# A nanobody interface on ribosome-binding factor A

The nanobody covers a surface of ribosome-binding factor A, from a Parcubacteria group bacterium, formed mainly by two helices and a glycine-rich loop. One helix ends in aromatic residues that lead into the loop, and the other presents lysines, an arginine, leucines and aspartates.

Target sequence: MNDSRRQNKVAEAIAHQAGEFLVRYVRGGGALITVTHADIAPDLKQVTIFVSVLPKTLEEKTLKALKRLRTDFHDYLKAKTVLRNVPTVDFAIDLGEHNRQRIDELTRKDITRGDSYTRKP

Starting binder sequence: DVQLVESGGGLVQPGGSLRLSCAASGRTLSSYTTGWFRQAPGKAREFVVAIRSDGSTADAVSLEGRFTISRDNAKNTVYLQINSLRPEDTAVYYCASVSERESVIALSPRGWDYWGQGTLVTVSS

This is the structural model for those sequences.
């Protein structure tokens, strides 16, 4: 298995665990928080969990709350995986999802069906 | 400085009820999220229930509604009503508050900024 393929599989597993973590440890209070993907550094020492937040007005405050949970998610990964070196974790807003949402809004004026770009947790 | 002082702990029998109080100074609790955590011997501190500034609440799913939080703004005090007490509810109960005016509630202690000293609840037959 080449490093790129291994890197992608690790990122996907971590994103899945992030989805489960958020379900267990966060109460959104009106914010819908979805894990869209994870980006892991080539050396596997850092991972960024990307999320989308609806409504957009709760985005900044939600990200701030999630960043306070970075250590908790790191510990969660240690308990849930066999990785010898669990990467340092951070959270970020999915800017690509921002563009999809904007495109969906423009497309909805021309089409009756909006597509979801939500990735599975 | 912000101070949170819990009271009302004690020894109770299974099936009983208890009301804990958290009095605050240096902060108006109605403007921030306040919550309760508990720590059983040898276990991690765990989330119980919280009340947001708008009065809405969130609880831990595993506690199935036996724990009710309320707030008395005139007394700057938050209460925890514990019903149908079980031996596994034995723990030190902590009041906590978040420094930010957030509606998103973290169920982890690391998401909370101010803590009381705790009050012990013992449930034994």
């Amino acid at each position: 298995m080449n490093d790129s393929r291994r890197q992608n599989k690790v990122a996907e597993a971590i994103a899945h665990q992030a989805g489960e973590f958020l379900v267990r440890y966060v109460r959104g209070g009106g914010a819908l928080i979805t894990v869209t993907h994870a980006d892991i550094a080539p050396d596997l020492k850092q991972v960024t969990i990307f999320v989308s937040v609806l409504p957009k007005t709760l985005e900044e405050k939600t990200l701030k709350a999630l960043k306070r949970l970075r250590t908790d998610f790191h510990d969660y990964l240690k308990a849930k995986t066999v990785l010898r070196n669990v990467p340092t974790v951070d959270f970020a807003i999915d800017l690509g999802e921002h563009n999809r949402q904007r495109i969906d809004e423009l497309t909805r004026k021309d089409i009756t069906r909006g597509d979801s770009y939500t990735r599975k947790p | 400085d912000v101070q949170l002082v819990e009271s009302g702990g004690g020894l109770v029998q299974p099936g009983g009820s208890l009301r804990l109080s958290c009095a605050a100074s240096g902060r108006t609790l109605s403007s921030y999220t306040t919550g309760w955590f508990r720590q059983a011997p040898g276990k991690a501190r765990e989330f119980v229930v919280a009340i947001r500034s708008d009065g809405s609440t969130a609880d831990a799913v595993s506690l199935e509604g036996r724990f009710t939080i309320s707030r008395d703004n005139a007394k700057n005090t938050v209460y925890l009503q514990i019903n149908s007490l079980r031996p596994e509810d034995t723990a030190v109960y902590y009041c906590a508050s978040v420094s930010e005016r957030e509606s998103v509630i973290a169920l982890s202690p690391r998401g909370w900024d101010y803590w009381g000293q705790g009050t012990l609840v013992t449930v034994s037959s």

All structures and effects on binding described here are computed predictions, not measurements. Residues are numbered sequentially along each chain, without an antibody numbering scheme.

The starting binder engages the target chiefly through CDR3, its third complementarity-determining loop, with a small contribution from CDR2. Each trial mutates the current lead, meaning the best design up to that point.

## CDR3 across the target's helices and loop

Trial 1 combines S103A and S108L in CDR3. Binder Ser103 only brushes target Arg27, Gly28 and Gly29, while binder Ser108 forms a hydrogen bond with target Asp72. Together, the mutations push predicted binding upward, and both are carried forward.

Binder Ala103 now rests against target Leu58 and Lys61, and binder Leu108 lies among target Phe21, Tyr25, Leu69 and Asp72. Nearby, binder Glu102 gains contact with target Ala65 and a salt bridge to Arg68, while binder Glu100 loses its bridge to target Lys64. Binder Arg101 gives up a backbone hydrogen bond to target Lys61 and approaches Lys64. Burial of nonpolar surface plausibly outweighs the lost polar contacts, although neither mutation can be credited alone.

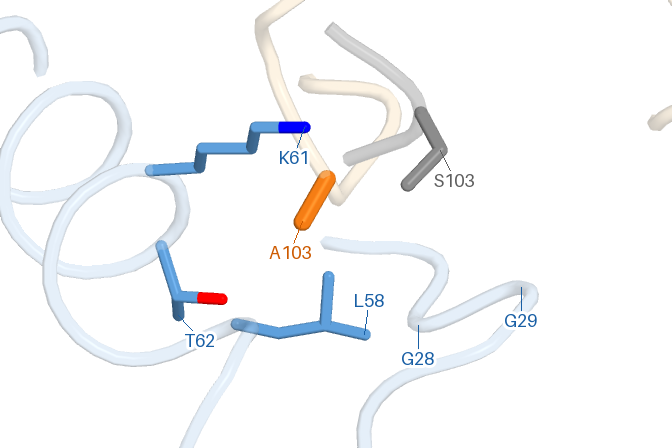
Close-up of S103A, with the old side chain in gray, the new one in orange, and target Gly28, Gly29, Leu58, Lys61 and Thr62 in blue. Only one of the repeated predictions is pictured each time, with dashes for its possible hydrogen bonds; only those that persist from model to model count as bonds in the text.

Trial 2 introduces A106L, enlarging a CDR3 alanine that sits against target Leu69. The result is predicted to be a far poorer binder than the current lead and is discarded. The variant cannot be placed reliably on the target, so its contacts are unknown. The space beside target Leu69 may admit a methyl group but not a branched side chain.

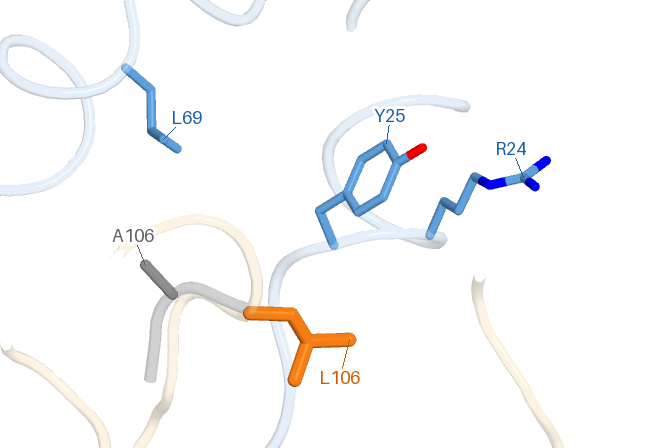
A106L beside target Arg24, Tyr25 and Leu69.

Trial 3 makes E102D and V104Q in CDR3. Binder Glu102 touches target Ala65, hydrogen-bonds to its backbone and pairs with target Arg68. Binder Val104 lies along target Val26, Arg27 and Gly28. Built from the current lead, this variant is modelled as much the weaker binder and is set aside.

No dependable binding geometry emerges. The shorter aspartate may fail to reach its partners, or the longer, polar glutamine may fit poorly against the target loop.

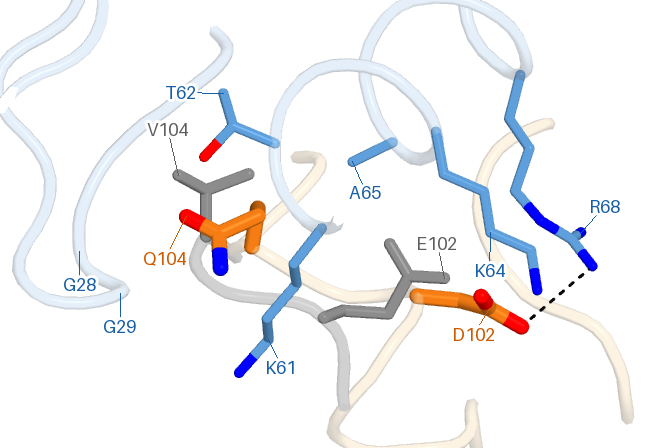
V104Q and E102D with target Gly28, Gly29, Lys61, Ala65 and Arg68 among the residues drawn.

Trial 4 pairs G111E with D113Y near the end of CDR3. Binder Gly111 grazes target Arg68 and Leu69, and binder Asp113 forms a salt bridge with that same arginine. Under these mutations, computed affinity moves sharply downward, and neither is kept.

The complex is too uncertain for contacts to be assigned. Tyrosine cannot replace the charge of aspartate, and glutamate adds bulk where glycine has none, so either could account for the loss.

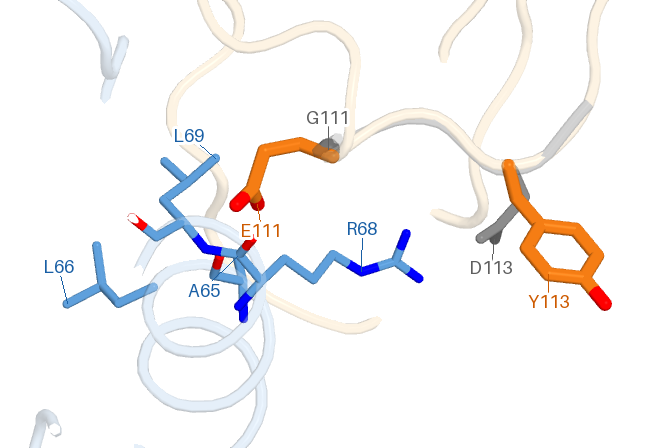
G111E and D113Y, laid onto the earlier design's pose, near target Ala65, Leu66, Arg68 and Leu69.

Trial 5 joins R52Q in CDR2 with L108Q in CDR3. Binder Arg52 skims the target loop from Arg27 to Gly29, whereas binder Leu108 contacts target Phe21, Tyr25, Leu69 and Asp72. The prediction reads as a large loss in affinity, so the current lead stands.

The variant has no well-defined placement. A polar amide probably suits this largely nonpolar patch less well than leucine does, but a contribution from R52Q cannot be excluded.

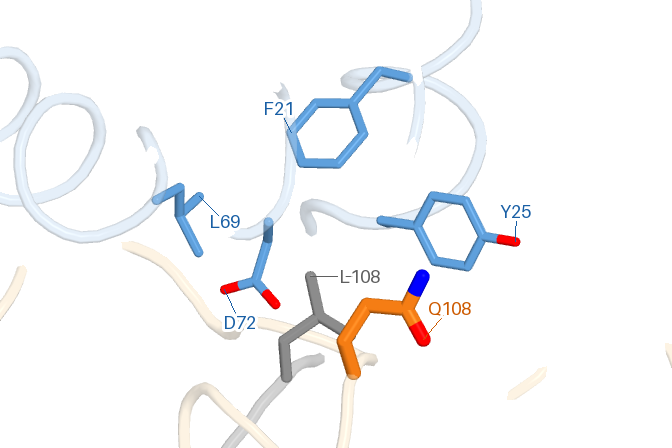
L108Q with target Phe21, Tyr25, Leu69 and Asp72.

## The charged helix and the aromatic patch

Trial 6 reverses a CDR3 charge with R101E. In the current lead, binder Arg101 lies close to target Lys64, which is also positive. This mutation pushes modelled binding upward and joins the current lead.

Binder Glu101 itself makes only glancing contact with target Lys61. Elsewhere, binder Glu100 regains its salt bridge to target Lys64, the backbone of binder Gly111 bonds to target Arg68, and binder Arg52 settles against target Gly29. The gain probably reflects relief of repulsion beside the lysines, along with these adjustments, since the new glutamate forms no salt bridge of its own.

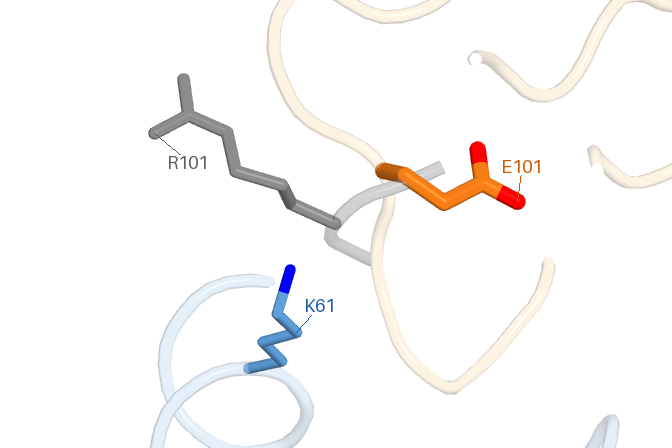
R101E beside target Lys61.

Trial 7 places L108R at the binder leucine surrounded by target Phe21, Tyr25, Leu69 and Asp72. The variant is expected to be a far poorer binder than the current lead and is dropped.

Binder Arg108 keeps three of those neighbours and forms a salt bridge with target Asp72, but it no longer touches Phe21. Binder Ala103 also loses a contact with target Thr62. The new ion pair apparently cannot repay the cost of putting a charge into a mostly nonpolar site.

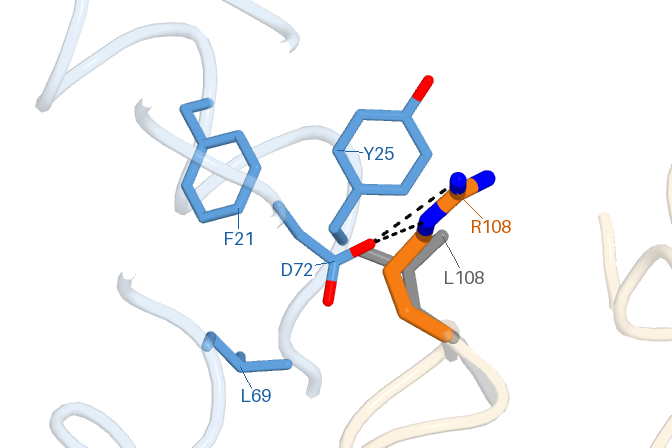
L108R among target Phe21, Tyr25, Leu69 and Asp72.

Trial 8 combines A106R and D113L, replacing the binder alanine against target Leu69 and the binder aspartate paired with target Arg68. Relative to the current lead, this variant is much the weaker binder in the prediction and is not retained.

Binder Arg106 still reaches target Leu69 but brings positive charge close to target Arg68, and binder Leu113 finds no lasting partner. The contacts of binder Arg52 with target Gly29 and of binder Glu100 with target Lys64 also disappear. Target Arg68 thus trades an attractive neighbour for a repulsive one, a likely cause to which both mutations could contribute.

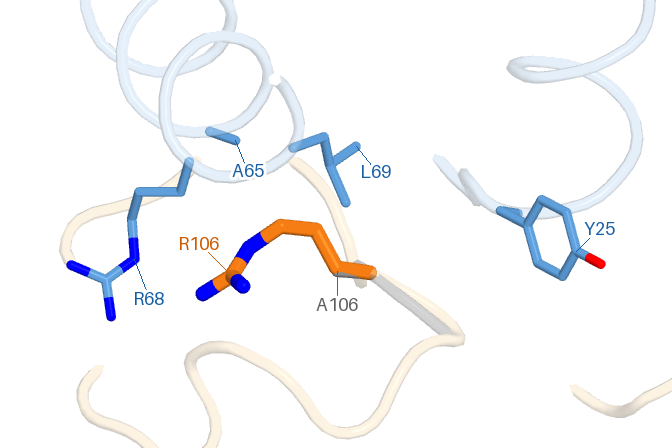
A106R with target Tyr25, Ala65, Arg68 and Leu69.

Trial 9 makes A58S in CDR2 and L108Y in CDR3. Binder Ala58 leans on target Arg27, and binder Leu108 occupies the patch around target Phe21 and Tyr25. Under this pair, predicted affinity falls steeply, leaving the current lead unchanged.

No reliable bound arrangement is found. The rigid tyrosine ring may be too large for the leucine's site, although the effect of the added serine hydroxyl cannot be separated out.

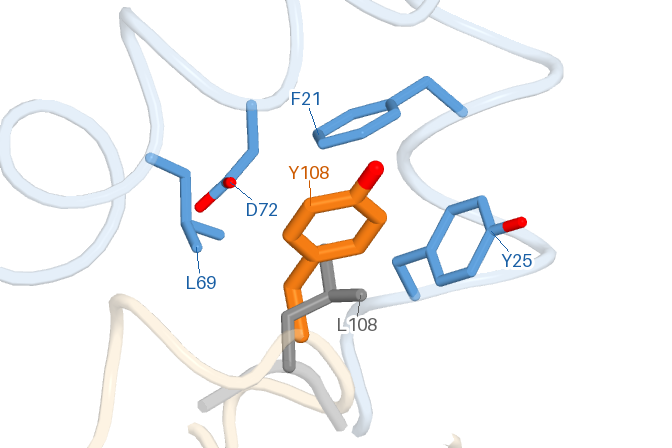
L108Y beside target Phe21, Tyr25, Leu69 and Asp72.

Trial 10 introduces L107M and G111I in CDR3. Binder Leu107 lies against target Tyr25 and Arg27 and shares a backbone hydrogen bond with that tyrosine. The backbone of binder Gly111 bonds to target Arg68. The computed result points to a large loss in affinity, and both mutations are abandoned.

The variant's position on the target is unresolved. Isoleucine may crowd the helix or restrict a backbone shape that glycine permits, and flexible methionine may sit less snugly than leucine.

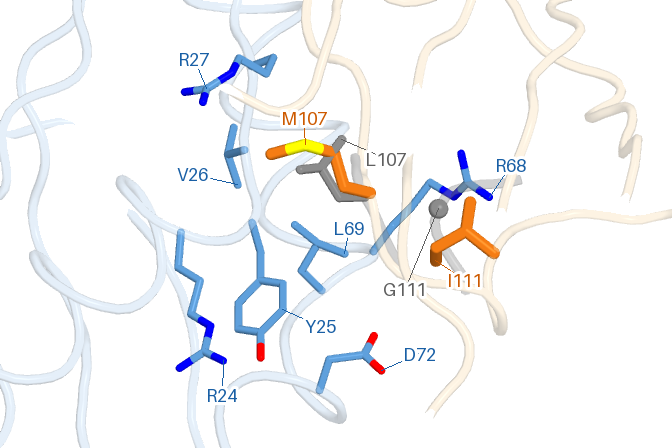
L107M and G111I with target Arg24 through Arg27, Arg68, Leu69 and Asp72.

Trial 11 tests L108W alone, again replacing the binder leucine that touches target Phe21, Tyr25, Leu69 and Asp72. The mutation pushes predicted binding far downward, and leucine stays.

No trustworthy complex is obtained. Tryptophan is largely nonpolar but much bulkier than leucine, which suggests that size and shape matter here as well as hydrophobicity.

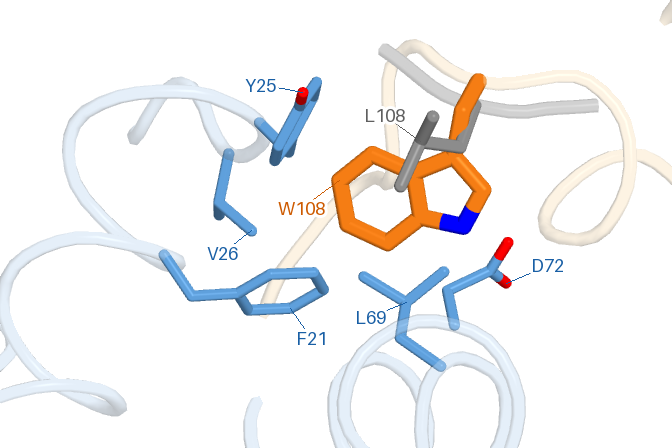
L108W, laid onto the earlier design's pose, with target Phe21, Tyr25, Val26, Leu69 and Asp72.

## The target loop and the interface rim

Trial 12 makes I105M in CDR3, where binder Ile105 forms a backbone-to-backbone hydrogen bond with target Arg27. The variant is modelled as a poorer binder than the current lead and is not kept.

Binder Met105 preserves that bond, but binder Ala58 loses contact with target Arg27, and binder Gly111 loses its bond to target Arg68. Isoleucine branches close to the backbone and may help hold CDR3 in a shape that supports these other contacts.

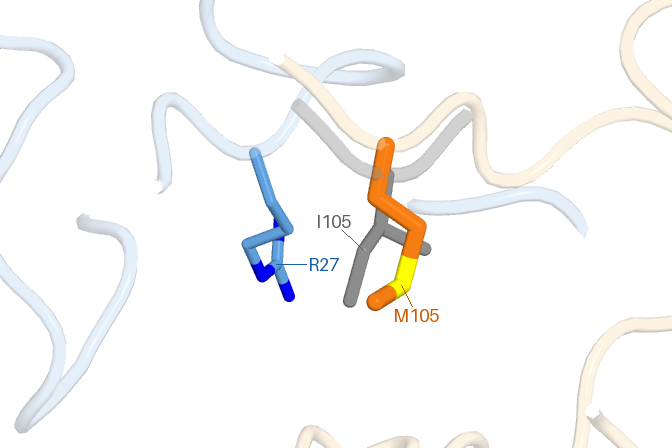
I105M beside target Arg27, with the old binder laid onto the new pose.

Trial 13 pairs E100G with W112Y on the two flanks of CDR3. Binder Glu100 forms a salt bridge with target Lys64, and binder Trp112 just reaches target Arg68. Built from the current lead, this variant is predicted to be the stronger binder, and both mutations are carried forward.

Binder Gly100 only grazes target Lys61, binder Tyr112 has no persistent target contact, and binder Ala103 loses its contact with target Thr62. These contacts do not explain the gain. A change in the loop's preferred shape is possible, through either mutation.

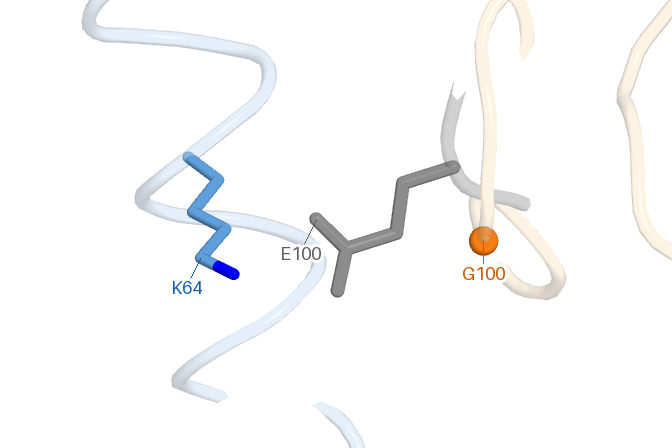
E100G beside target Lys64.

Trial 14 combines L29F in CDR1 with S56V in CDR2. Neither binder Leu29 nor binder Ser56 consistently touches the target. Under these mutations, computed affinity does not move appreciably, and the current lead is retained.

Binder Phe29 remains out of contact, and binder Val56 merely brushes target Gly29. The added nonpolar bulk probably lies too far outside the interface to matter.

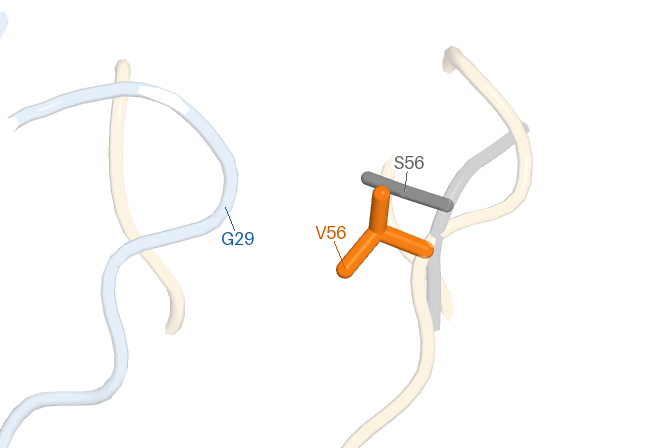
S56V near target Gly29.

## Side chains along the length of CDR3

Trial 15 makes E102D and R110Q. In the current lead, binder Glu102 forms a salt bridge with target Lys61, while binder Arg110 lies against target Thr71 and Asp72 and pairs with the latter's charge. The prediction indicates a large loss in affinity, and neither mutation is adopted.

Binder Asp102 scarcely reaches target Lys61, and binder Gln110 touches target Asp72 without an ion pair. Losing both salt bridges is the likely cause, though their shares are unknown.

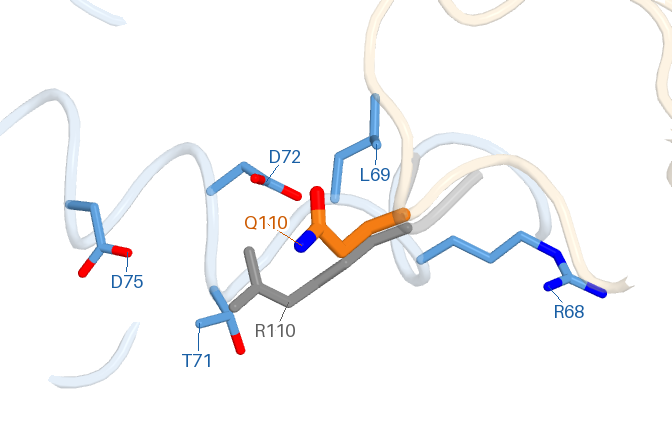
R110Q with target Arg68, Leu69, Thr71, Asp72 and Asp75.

Trial 16 introduces L107T at the binder leucine that rests on target Tyr25 and Arg27 and bonds to the tyrosine's backbone. The mutation pushes modelled binding downward and is discarded.

Binder Thr107 keeps these contacts and adds a hydrogen bond to the backbone of target Tyr25, while binder Val104 gains contact with target Arg27. The additions do not account for a loss. Leucine's larger nonpolar surface may simply be worth more than a hydrogen bond that must compete with water.

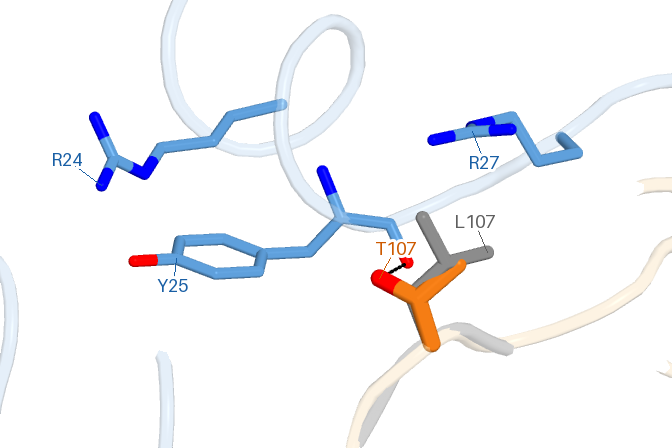
L107T beside target Arg24, Tyr25 and Arg27.

Trial 17 combines G100E and D113K. Binder Gly100 lightly touches target Lys61, and binder Asp113 holds its salt bridge with target Arg68. The variant is expected to be a far poorer binder than the current lead and is set aside.

The restored binder Glu100 only skims target Lys61, and binder Lys113 makes marginal contact with target Arg68. Replacing an ion pair with like charges is a plausible cause, but G100E also undoes part of trial 13 and may share the cost.

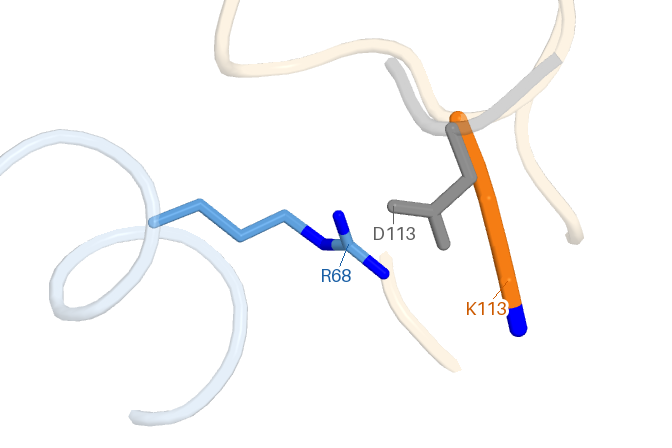
D113K beside target Arg68.

## The interface as a whole

The best design is the one from trial 13, carrying E100G, R101E, S103A, S108L and W112Y. It is predicted to bind far better than the starting nanobody, and its interface is modelled with confidence.

Final binder sequence: DVQLVESGGGLVQPGGSLRLSCAASGRTLSSYTTGWFRQAPGKAREFVVAIRSDGSTADAVSLEGRFTISRDNAKNTVYLQINSLRPEDTAVYYCASVSGEEAVIALLPRGYDYWGQGTLVTVSS

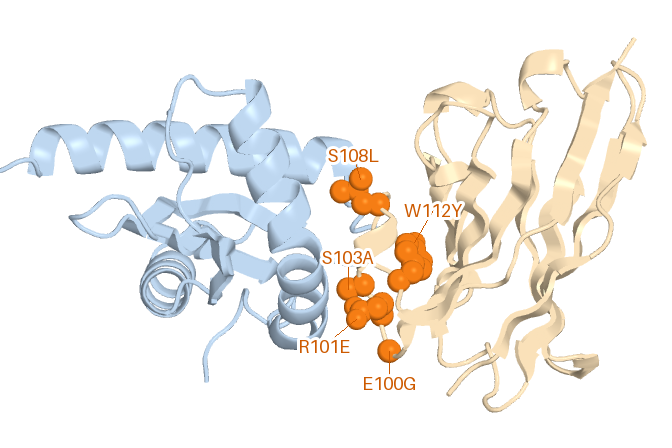
The final complex, with the target in pale blue, the binder in pale orange and the side chains that differ from the start as orange spheres.

The predictions favor a CDR3 with a closely fitted aliphatic centre. Binder Leu108 covers target Phe21, Tyr25 and Leu69, a small binder Ala106 adjoins target Leu69, and binder Ala103 meets target Leu58. From target Tyr25 to Gly28, the favored arrangement uses branched, nonpolar binder Val104, Ile105 and Leu107, the last two making backbone hydrogen bonds, with binder Ala58 alongside.

Around this centre, the predictions favor complementary charges: binder Glu102 for target Lys61, binder Arg110 for target Asp72, and binder Asp113 for target Arg68. Support for each of these comes only from paired mutations. A salt bridge to target Lys64 appears dispensable.

The predictions disfavor larger side chains at binder position 106, long polar or aromatic ones at 108, and positive charge beside target Lys64 or Arg68. Binder Gly111 is probably best left small, although it is never mutated alone. An added hydrogen bond or salt bridge is not expected to help where it displaces a well-fitted leucine.